Researcher: The target is a bacterial DUF2442 domain-containing protein: MNSLEVEARTRKVWFDEENLWLLLYDGRQLSVPLSFFPRLLHATAEQRANLTISGGGTGLHWDEIDEDISVRGLLLGYGDQTVDRKNQAATG

The starting antibody Fv, with its heavy chain (HC) and light chain (LC) each numbered sequentially, is: VH: EVTLKESGPALVKPTQTLTLTCTFSGFSLSTPATRVGWIRQPPGKALEWLANIYSTDGKDYNPSLKNRLTISKDTSKNQVVLTMTNMDPVDTATYYCAREYYNAFAVWGQGTMVTVSS VL: DIQMTQSPSSLSASVGDRVTITCLASEDIYSKLAWYQQKPGKAPKLLIYAASSLQSGVPSRFSGSGSGTDYTLTISSLQPEDFATYYCQQGYHTPWTFGGGTKVEIK

Backbone model:
Amino acid sequence: MNSLEVEARTRKVWFDEENLWLLLYDGRQLSVPLSFFPRLLHATAEQRANLTISGGGTGLHWDEIDEDISVRGLLLGYGDQTVDRKNQAATG
Amino acid sequence: EVTLKESGPALVKPTQTLTLTCTFSGFSLSTPATRVGWIRQPPGKALEWLANIYSTDGKDYNPSLKNRLTISKDTSKNQVVLTMTNMDPVDTATYYCAREYYNAFAVWGQGTMVTVSS
Amino acid sequence: DIQMTQSPSSLSASVGDRVTITCLASEDIYSKLAWYQQKPGKAPKLLIYAASSLQSGVPSRFSGSGSGTDYTLTISSLQPEDFATYYCQQGYHTPWTFGGGTKVEIK
């Protein structure tokens, strides 16, 4: 597999007070402010731990709090889809 | 009480498409945190996960079978449907649907045996 | 994909014995591990989820332990109804994968 074609796949997810963190299989670490994801920001530790990593690492799902995150979307800078929702009305 | 039941053909010829329906009660697909999955088990062999469908209509497929599988739901009928194309004798198995919670399959249907032969 | 290696593939035991079954994951699964019991002709039954949490209605003689890549199902005092095949399953990321099974037979 060509390194330029490596799909971002999540190996591990964790939280600190301010951020959602991902470790990817290619060694990259990504931090995203929890303020972009109010449902995760206000979730209990148990709710945050109730995570499903789908697509072999490309999707993150917290069904109890109705939060679905695309890892590609995180790399492109999208938050709680607030920016995407506004841009989605303009772009589709 | 949560229950699930699989239905579909018991015999399928090679190259045909299999359609299986999971009819469930005691929960709704519109309820948050609701997931239904399909798992199969060839006779005398281990379990193999096939697909999940989420309450948010998200879908996830076993990549070894991705191009052959389609999962869908009908919330009004409490049904989930799995379609598997290009069936082969090696796909002979008992097919289960199950409710997933905490990334584990907490309640299973009784299973339906599907034999693929000419 | 996360591969699950289950051992032993079979064992023989007597009623009253302590039985231990091991499951090894190919990478850390952070305690996202389930155990199932399956009797011939029946669907699997969930026993343990999250490595050590006992499913409702499951007898307390069943317990799960482990972390990282190494997990264990223990039956503290085997009963006649416990003769079955047992499977582990990782629930960390898809594809969900199962161990090859452990058949527990009467000695």
């Amino acid at each position: 597999m060509n390194s330029l074609e490596v799909e971002a796949r999540t190996r591990k997810v964790w939280f600190d007070e301010e951020n959602l963190w991902l470790l990817l299989y290619d060694g990259r670490q990504l931090s995203v402010p929890l303020s972009f994801f109010p449902r995760l920001l206000h979730a209990t530790a148990e709710q945050r731990a109730n995570l499903t990593i789908s697509g072999g690492g490309t999707g993150l799902h917290w069904d109890e709090i109705d939060e679905d995150i695309s890892v590609r979307g995180l790399l492109l800078g999208y938050g709680d889809q607030t920016v995407d929702r506004k841009n989605q009305a303009a772009t589709g | 009480e949560v229950t699930l039941k699989e239905s579909g053909p018991a015999l399928v010829k090679p190259t045909q498409t299999l359609t299986l329906t999971c009819t469930f009660s005691g929960f709704s697909l519109s309820t948050p945190a609701t997931r239904v999955g399909w798992i199969r088990q060839p006779p005398g062999k281990a379990l193999e996960w096939l697909a999940n469908i989420y309450s948010t209509d998200g879908k996830d497929y076993n990549p070894s079978l991705k191009n052959r599988l389609t999962i869908s739901k009908d919330t009004s009928k409490n049904q989930v449907v799995l379609t598997m194309t290009n069936m082969d004798p090696v796909d002979t198995a008992t097919y289960y649907c199950a409710r997933e919670y905490y990334n584990a399959f907490a309640v299973w249907g009784q299973g339906t045996m599907v034999t693929v032969s000419s | 994909d996360i591969q699950m290696t289950q051992s032993p593939s079979s064992l023989s035991a007597s009623v009253g014995d302590r039985v231990t079954i091991t499951c090894l994951a190919s990478e850390d699964i952070y305690s996202k591990l389930a155990w199932y019991q399956q009797k011939p002709g029946k669907a699997p039954k969930l026993l343990i989820y999250a490595a050590s949490s006992l499913q409702s209605g499951v007898p307390s003689r069943f317990s799960g332990s482990g972390s990282g890549t190494d997990y264990t199902l223990t039956i503290s005092s085997l009963q006649p109804e416990d003769f079955a095949t047992y499977y582990c399953q990782q629930g960390y990321h898809t594809p969900w994968t199962f161990g090859g099974g452990t058949k527990v037979e009467i000695k």

Modeller: Every structure and outcome here comes from a computer prediction, with nothing measured in a lab.

Researcher: Explain briefly how the first round, LC Y30F/K32L/Y92W, affects binding.

Modeller: It sharply erodes predicted binding. In the parent sequence, LC Tyr30 rests against target Lys12, while LC Lys32 and Tyr92 hydrogen-bond to the target backbone, the former at Ala49 and the latter at Arg11 and Lys12. Removing two hydroxyls and an amine may cost polar contacts, but the variant has no reliable pose, and no single change can be blamed.

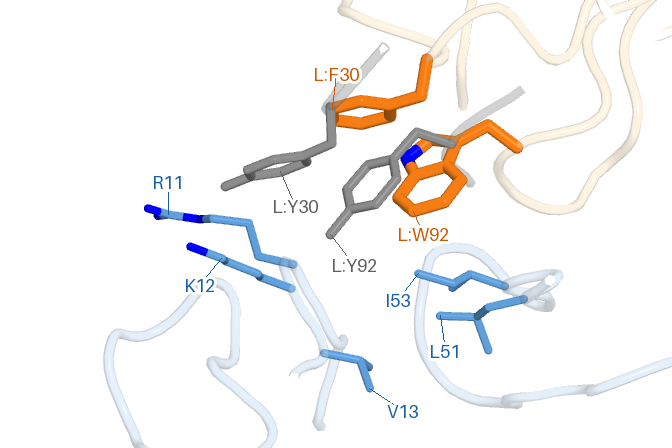
LC Y92W and Y30F near target Arg11, Lys12 and Ile53, with old side chains gray, new ones orange and target residues blue. These views use one predicted model apiece and draw its polar contacts as dashes; the text follows the consensus of the predictions, so the two can differ.

Researcher: What is the expected effect of LC T94V?

Modeller: It is expected to diminish binding greatly. LC Thr94 pairs backbones with target Ile53 and Gly56, touches Ser54, and hydrogen-bonds to the Gly55 and Gly56 backbone. Valine has nearly the same shape without the hydroxyl, suggesting that this group matters, though the new contacts are uncertain.

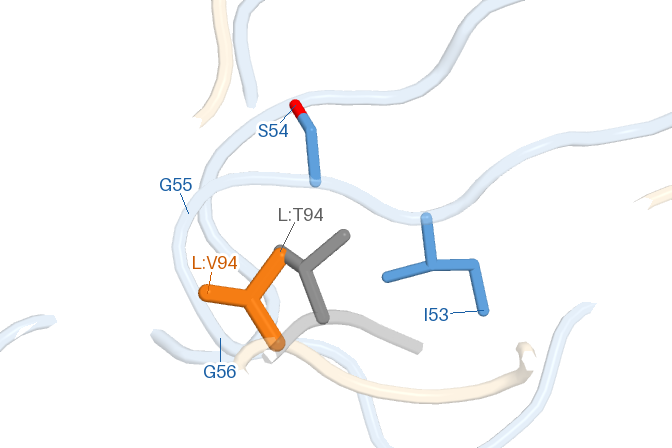
LC T94V, overlaid on the parent pose, beside target Ile53, Ser54, Gly55 and Gly56.

Researcher: If we swap in HC R35K/E100A/N103F, does the binder hold on any differently?

Modeller: Yes, its predicted hold weakens, and no dependable pose emerges. In the parent sequence, HC Arg35 forms a salt bridge with target Asp63, HC Glu100 grazes target Thr52, and HC Asn103 hydrogen-bonds to target Thr52 and the Leu51 backbone. Phenylalanine cannot supply those hydrogen bonds, which may be part of the cost.

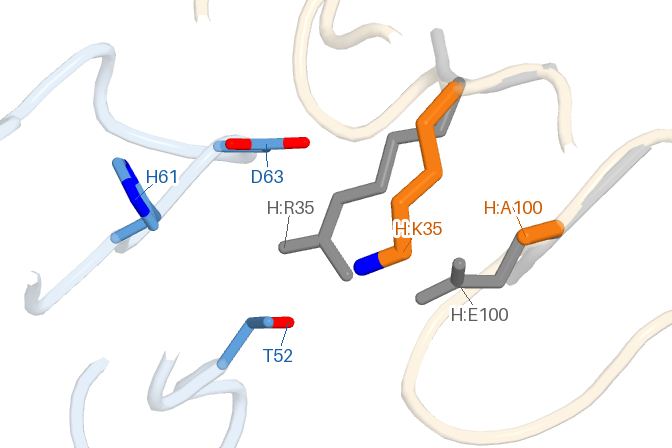
HC R35K and E100A, overlaid on the parent pose, near target Thr52, His61 and Asp63.

Researcher: How does LC Y30R alter binding?

Modeller: It severely erodes modelled binding. The variant cannot be placed with confidence, but it puts a positive charge where tyrosine lies against target Lys12, close to target Arg11. Repulsion is a plausible cause.

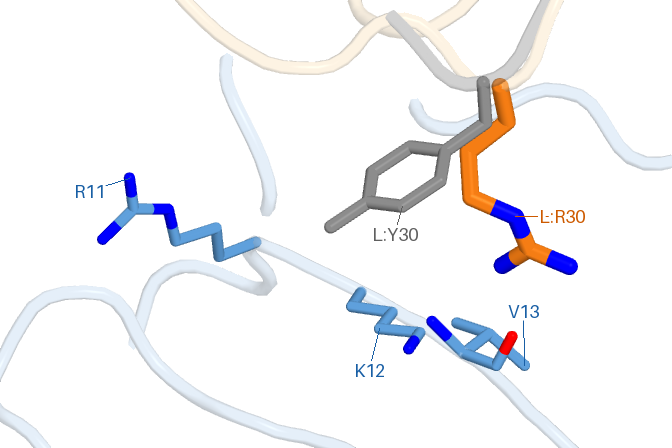
LC Y30R, overlaid on the parent pose, near target Arg11, Lys12 and Val13.

Researcher: What should we expect from HC Y54H/D60S/Y102T?

Modeller: Much weaker predicted binding. In the parent sequence, HC Tyr54 lies against target Thr52 and His61, HC Asp60 meets target Ser54 and Gly55, and HC Tyr102 touches target Asn50. All three side chains shrink, perhaps giving up contact, but without a trustworthy pose the cause stays open.

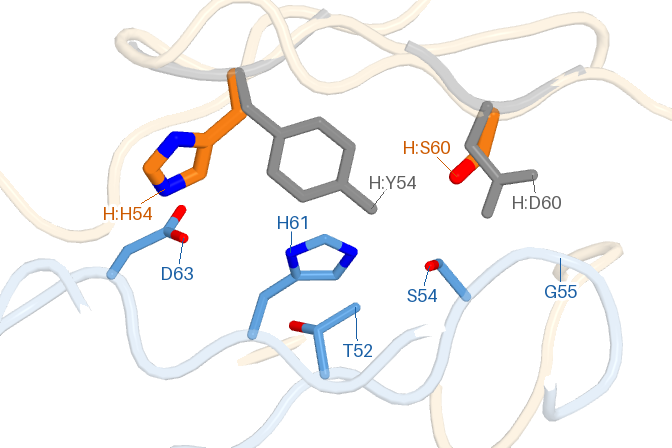
HC Y54H and D60S, overlaid on the parent pose, near target Thr52, Ser54, Gly55 and His61.

Researcher: Does HC R35T alone alter the hold?

Modeller: Yes, it is predicted to loosen, and the pose becomes uncertain. HC Arg35 hydrogen-bonds to target Thr52 as well as pairing with Asp63, and short, neutral threonine probably cannot stand in for it. The starting design remains the parent sequence.

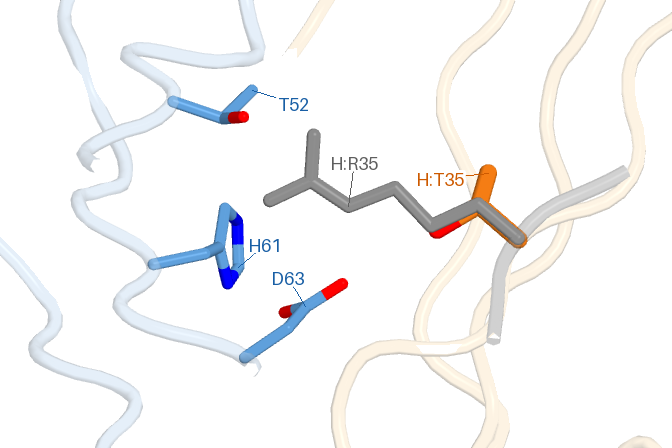
HC R35T, overlaid on the parent pose, near target Thr52, His61 and Asp63.

Researcher: Explain what HC A33G/Y54N/S55R does to binding.

Modeller: It boosts predicted binding greatly and gives the new parent sequence. Where HC Ala33 simply touches target Asp63, glycine makes a backbone-to-backbone hydrogen bond. HC Asn54 trades the tyrosine's packing for another hydrogen bond to Asp63. HC Arg55, replacing a serine with no lasting contact, forms a salt bridge with target Asp66.

HC Pro32 also gains contact with target Glu64, although HC Arg35 lets go of target Thr52. Hydrogen-bond donors and positive charge seem to suit this acidic patch, but the credit cannot be divided among the changes.

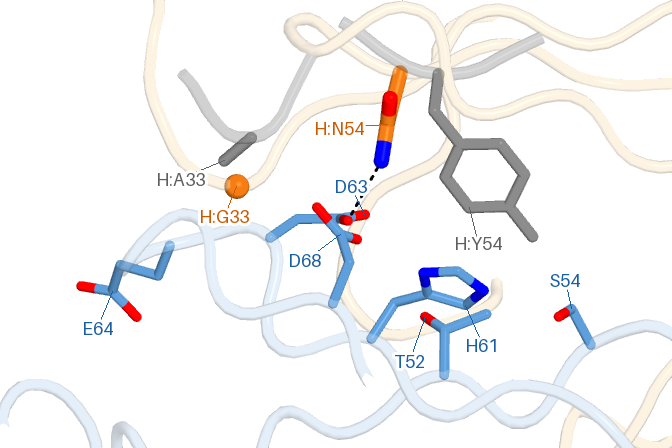
HC Y54N and A33G near target Thr52, His61, Asp63 and Glu64.

Researcher: What is the expected effect of HC G33V?

Modeller: It is expected to diminish binding, so glycine stays. Valine presses against target Asp63 and Glu64, but the backbone bond to Asp63 disappears, along with the HC Asn54 hydrogen bond and the HC Pro32 contact. A branched side chain may crowd this target loop.

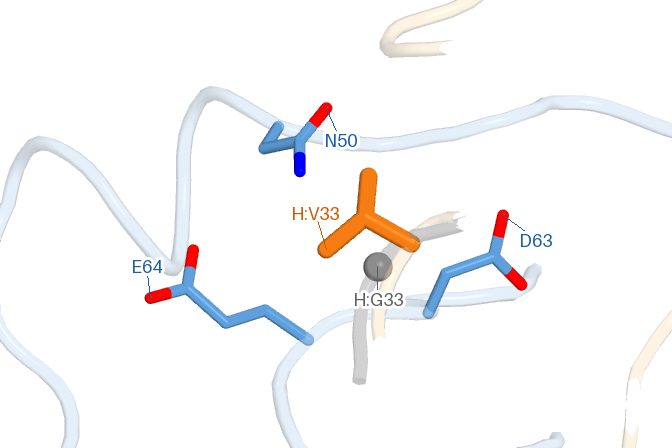
HC G33V near target Asn50, Asp63 and Glu64.

Researcher: With HC D60I, does the binder hold on differently?

Modeller: Yes, it is predicted to hold on better, and the change joins the parent sequence. Isoleucine keeps the contact with target Ser54 but drops the hydrogen bond to Gly55. HC Arg35 regains target Thr52, while some hydrogen bonds go, including that of HC Gly33. Nonpolar packing may help, as may shedding a negative charge on the chain facing the acidic patch.

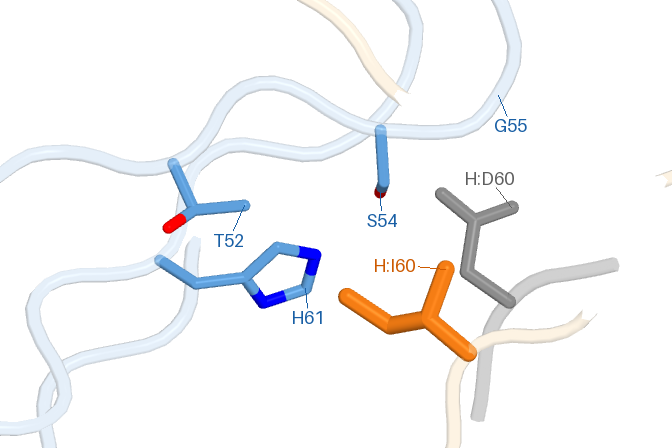
HC D60I near target Thr52, Ser54, Gly55 and His61.

Researcher: How does HC Y101W affect binding?

Modeller: It leaves predicted binding about as is, and is not kept. The tyrosine only brushes target Glu64 and tryptophan finds no steady partner, so the larger ring seems to add nothing.

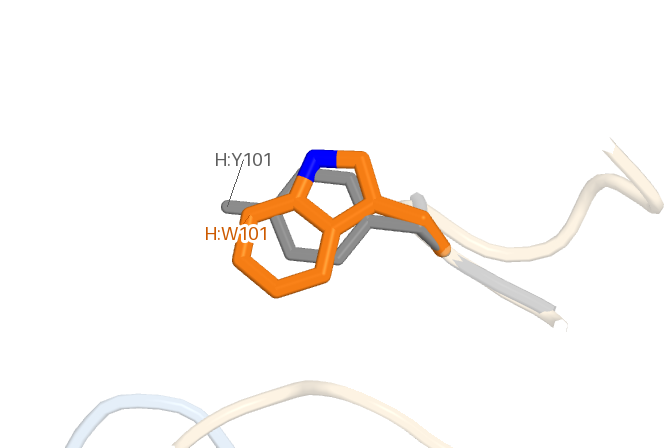
HC Y101W, with the parent binder overlaid on the new pose and no target residue close enough to draw.

Researcher: What effect should LC H93P have?

Modeller: Essentially none is expected, so histidine stays. It hydrogen-bonds to the target Thr10 backbone and lies against Tyr25 and Ile53, whereas proline touches target Gly56. LC Thr94 gains contacts with target Ser54 and Gly55, which may offset the loss.

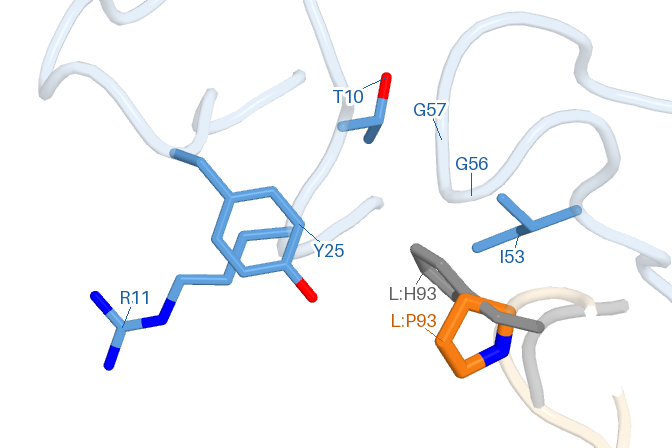
LC H93P near target Thr10, Tyr25, Ile53 and Gly56.

Researcher: If we swap in LC Y30D, is the hold any different?

Modeller: Yes, the modelled hold is far stronger, and this becomes the parent sequence. Aspartate itself hardly reaches target Lys12, the tyrosine's packing partner. Instead, LC Asp28 gains a salt bridge to that lysine, and LC Tyr92 shifts from target Arg11 to Lys12 and the Val13 backbone. Given arginine's poor showing here, the likely lesson is that negative charge suits this basic patch, with the smaller side chain perhaps letting its neighbours settle.

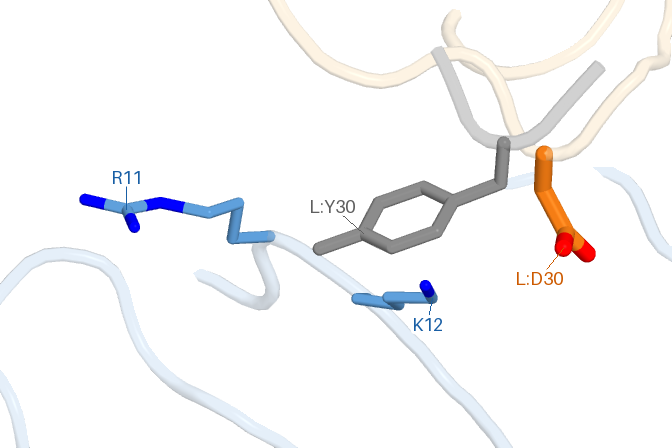
LC Y30D near target Arg11 and Lys12.

Researcher: Explain how HC G58E affects binding.

Modeller: Computed binding is left much as it is, and the change is dropped. Glycine has no stable contact, while glutamate sits near target Asp63 and Asp68. Like charges might carry a penalty, so the contacts do not explain this tolerance.

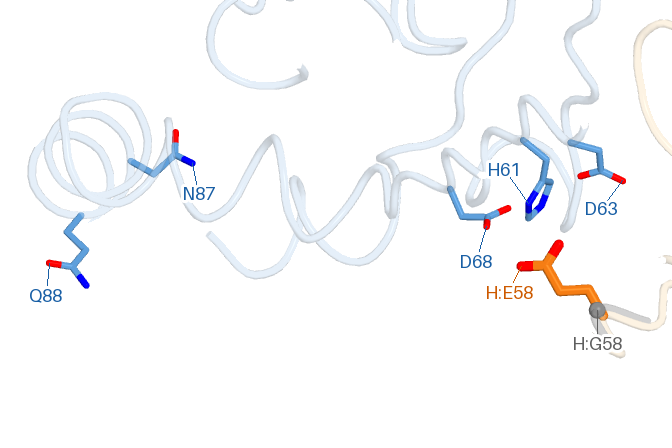
HC G58E near target His61, Asp63 and Asp68.

Researcher: What is expected of HC R55Y/K59F/Y101N?

Modeller: No real effect on predicted binding, so the parent sequence stands. HC Tyr55 replaces the salt bridge to target Asp66 with a hydrogen bond, and also touches target Asp63 and bonds to its backbone, possibly an even trade. HC positions 59 and 101 make little or no contact either way.

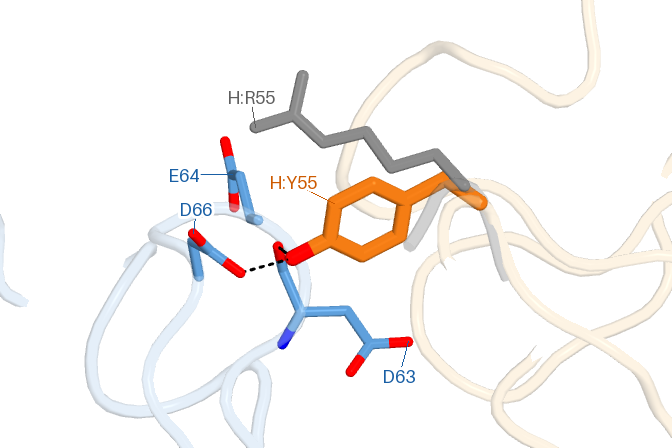
HC R55Y near target Asp63, Glu64 and Asp66.

Researcher: Does HC K59I make the binder hold on differently?

Modeller: Not really; the predicted hold is about the same, and lysine stays. Neither side chain engages the target consistently, which probably explains it.

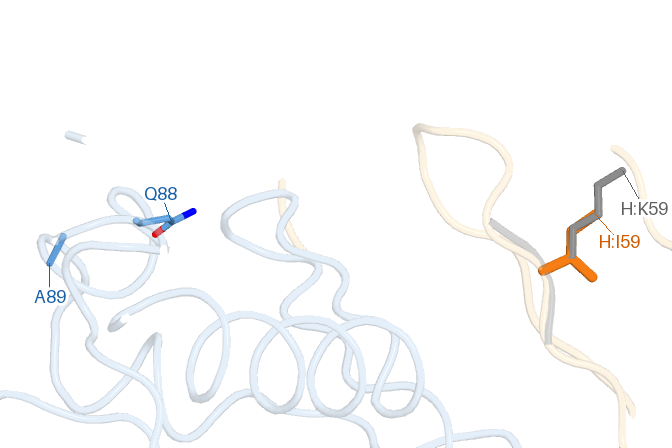
HC K59I with target Gln88 and Ala89.

Researcher: Which design comes out best overall?

Modeller: The one carrying HC A33G/Y54N/S55R/D60I and LC Y30D. Its interface is confidently modelled, and its predicted binding is far better than that of the start: VH: EVTLKESGPALVKPTQTLTLTCTFSGFSLSTPGTRVGWIRQPPGKALEWLANINRTDGKIYNPSLKNRLTISKDTSKNQVVLTMTNMDPVDTATYYCAREYYNAFAVWGQGTMVTVSS VL: DIQMTQSPSSLSASVGDRVTITCLASEDIDSKLAWYQQKPGKAPKLLIYAASSLQSGVPSRFSGSGSGTDYTLTISSLQPEDFATYYCQQGYHTPWTFGGGTKVEIK

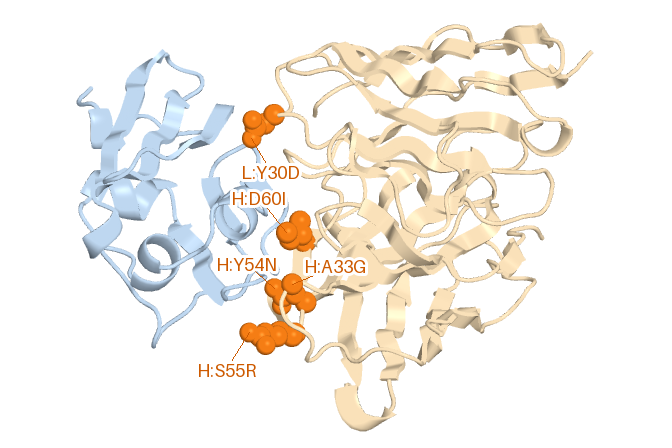
The whole final complex, with the target pale blue, the binder pale orange and side chains that differ from the start as orange spheres.

Researcher: What does this target want from a binder?

Modeller: The predictions favor matching two oppositely charged patches. Near target Arg11 and Lys12, they favor acidic residues, LC Asp28 and Asp30. Against target Asp63, Glu64 and Asp66, they favor positive charge and hydrogen-bond donors: HC Arg35, Asn54 and Arg55, though tyrosine appears tolerable at 55. Glycine fares better than valine at HC 33.

Between the patches, target Leu51 to Ile53 takes hydrogen bonds from HC Asn103 and the backbones of LC Tyr92 and Thr94, with packing from LC Tyr92 and Trp96. Nearby, isoleucine is preferred to aspartate at HC 60. Further polar contacts join HC Tyr102, LC Lys32 and LC Glu27 to target Glu46, Ala49 and Tyr25 respectively.

The changes tried at HC 58, 59 and 101 and at LC 93 make little predicted difference. The predictions argue against positive charge at LC 30, losing the hydroxyl at LC 94, a short neutral residue at HC 35, and branched bulk at HC 33.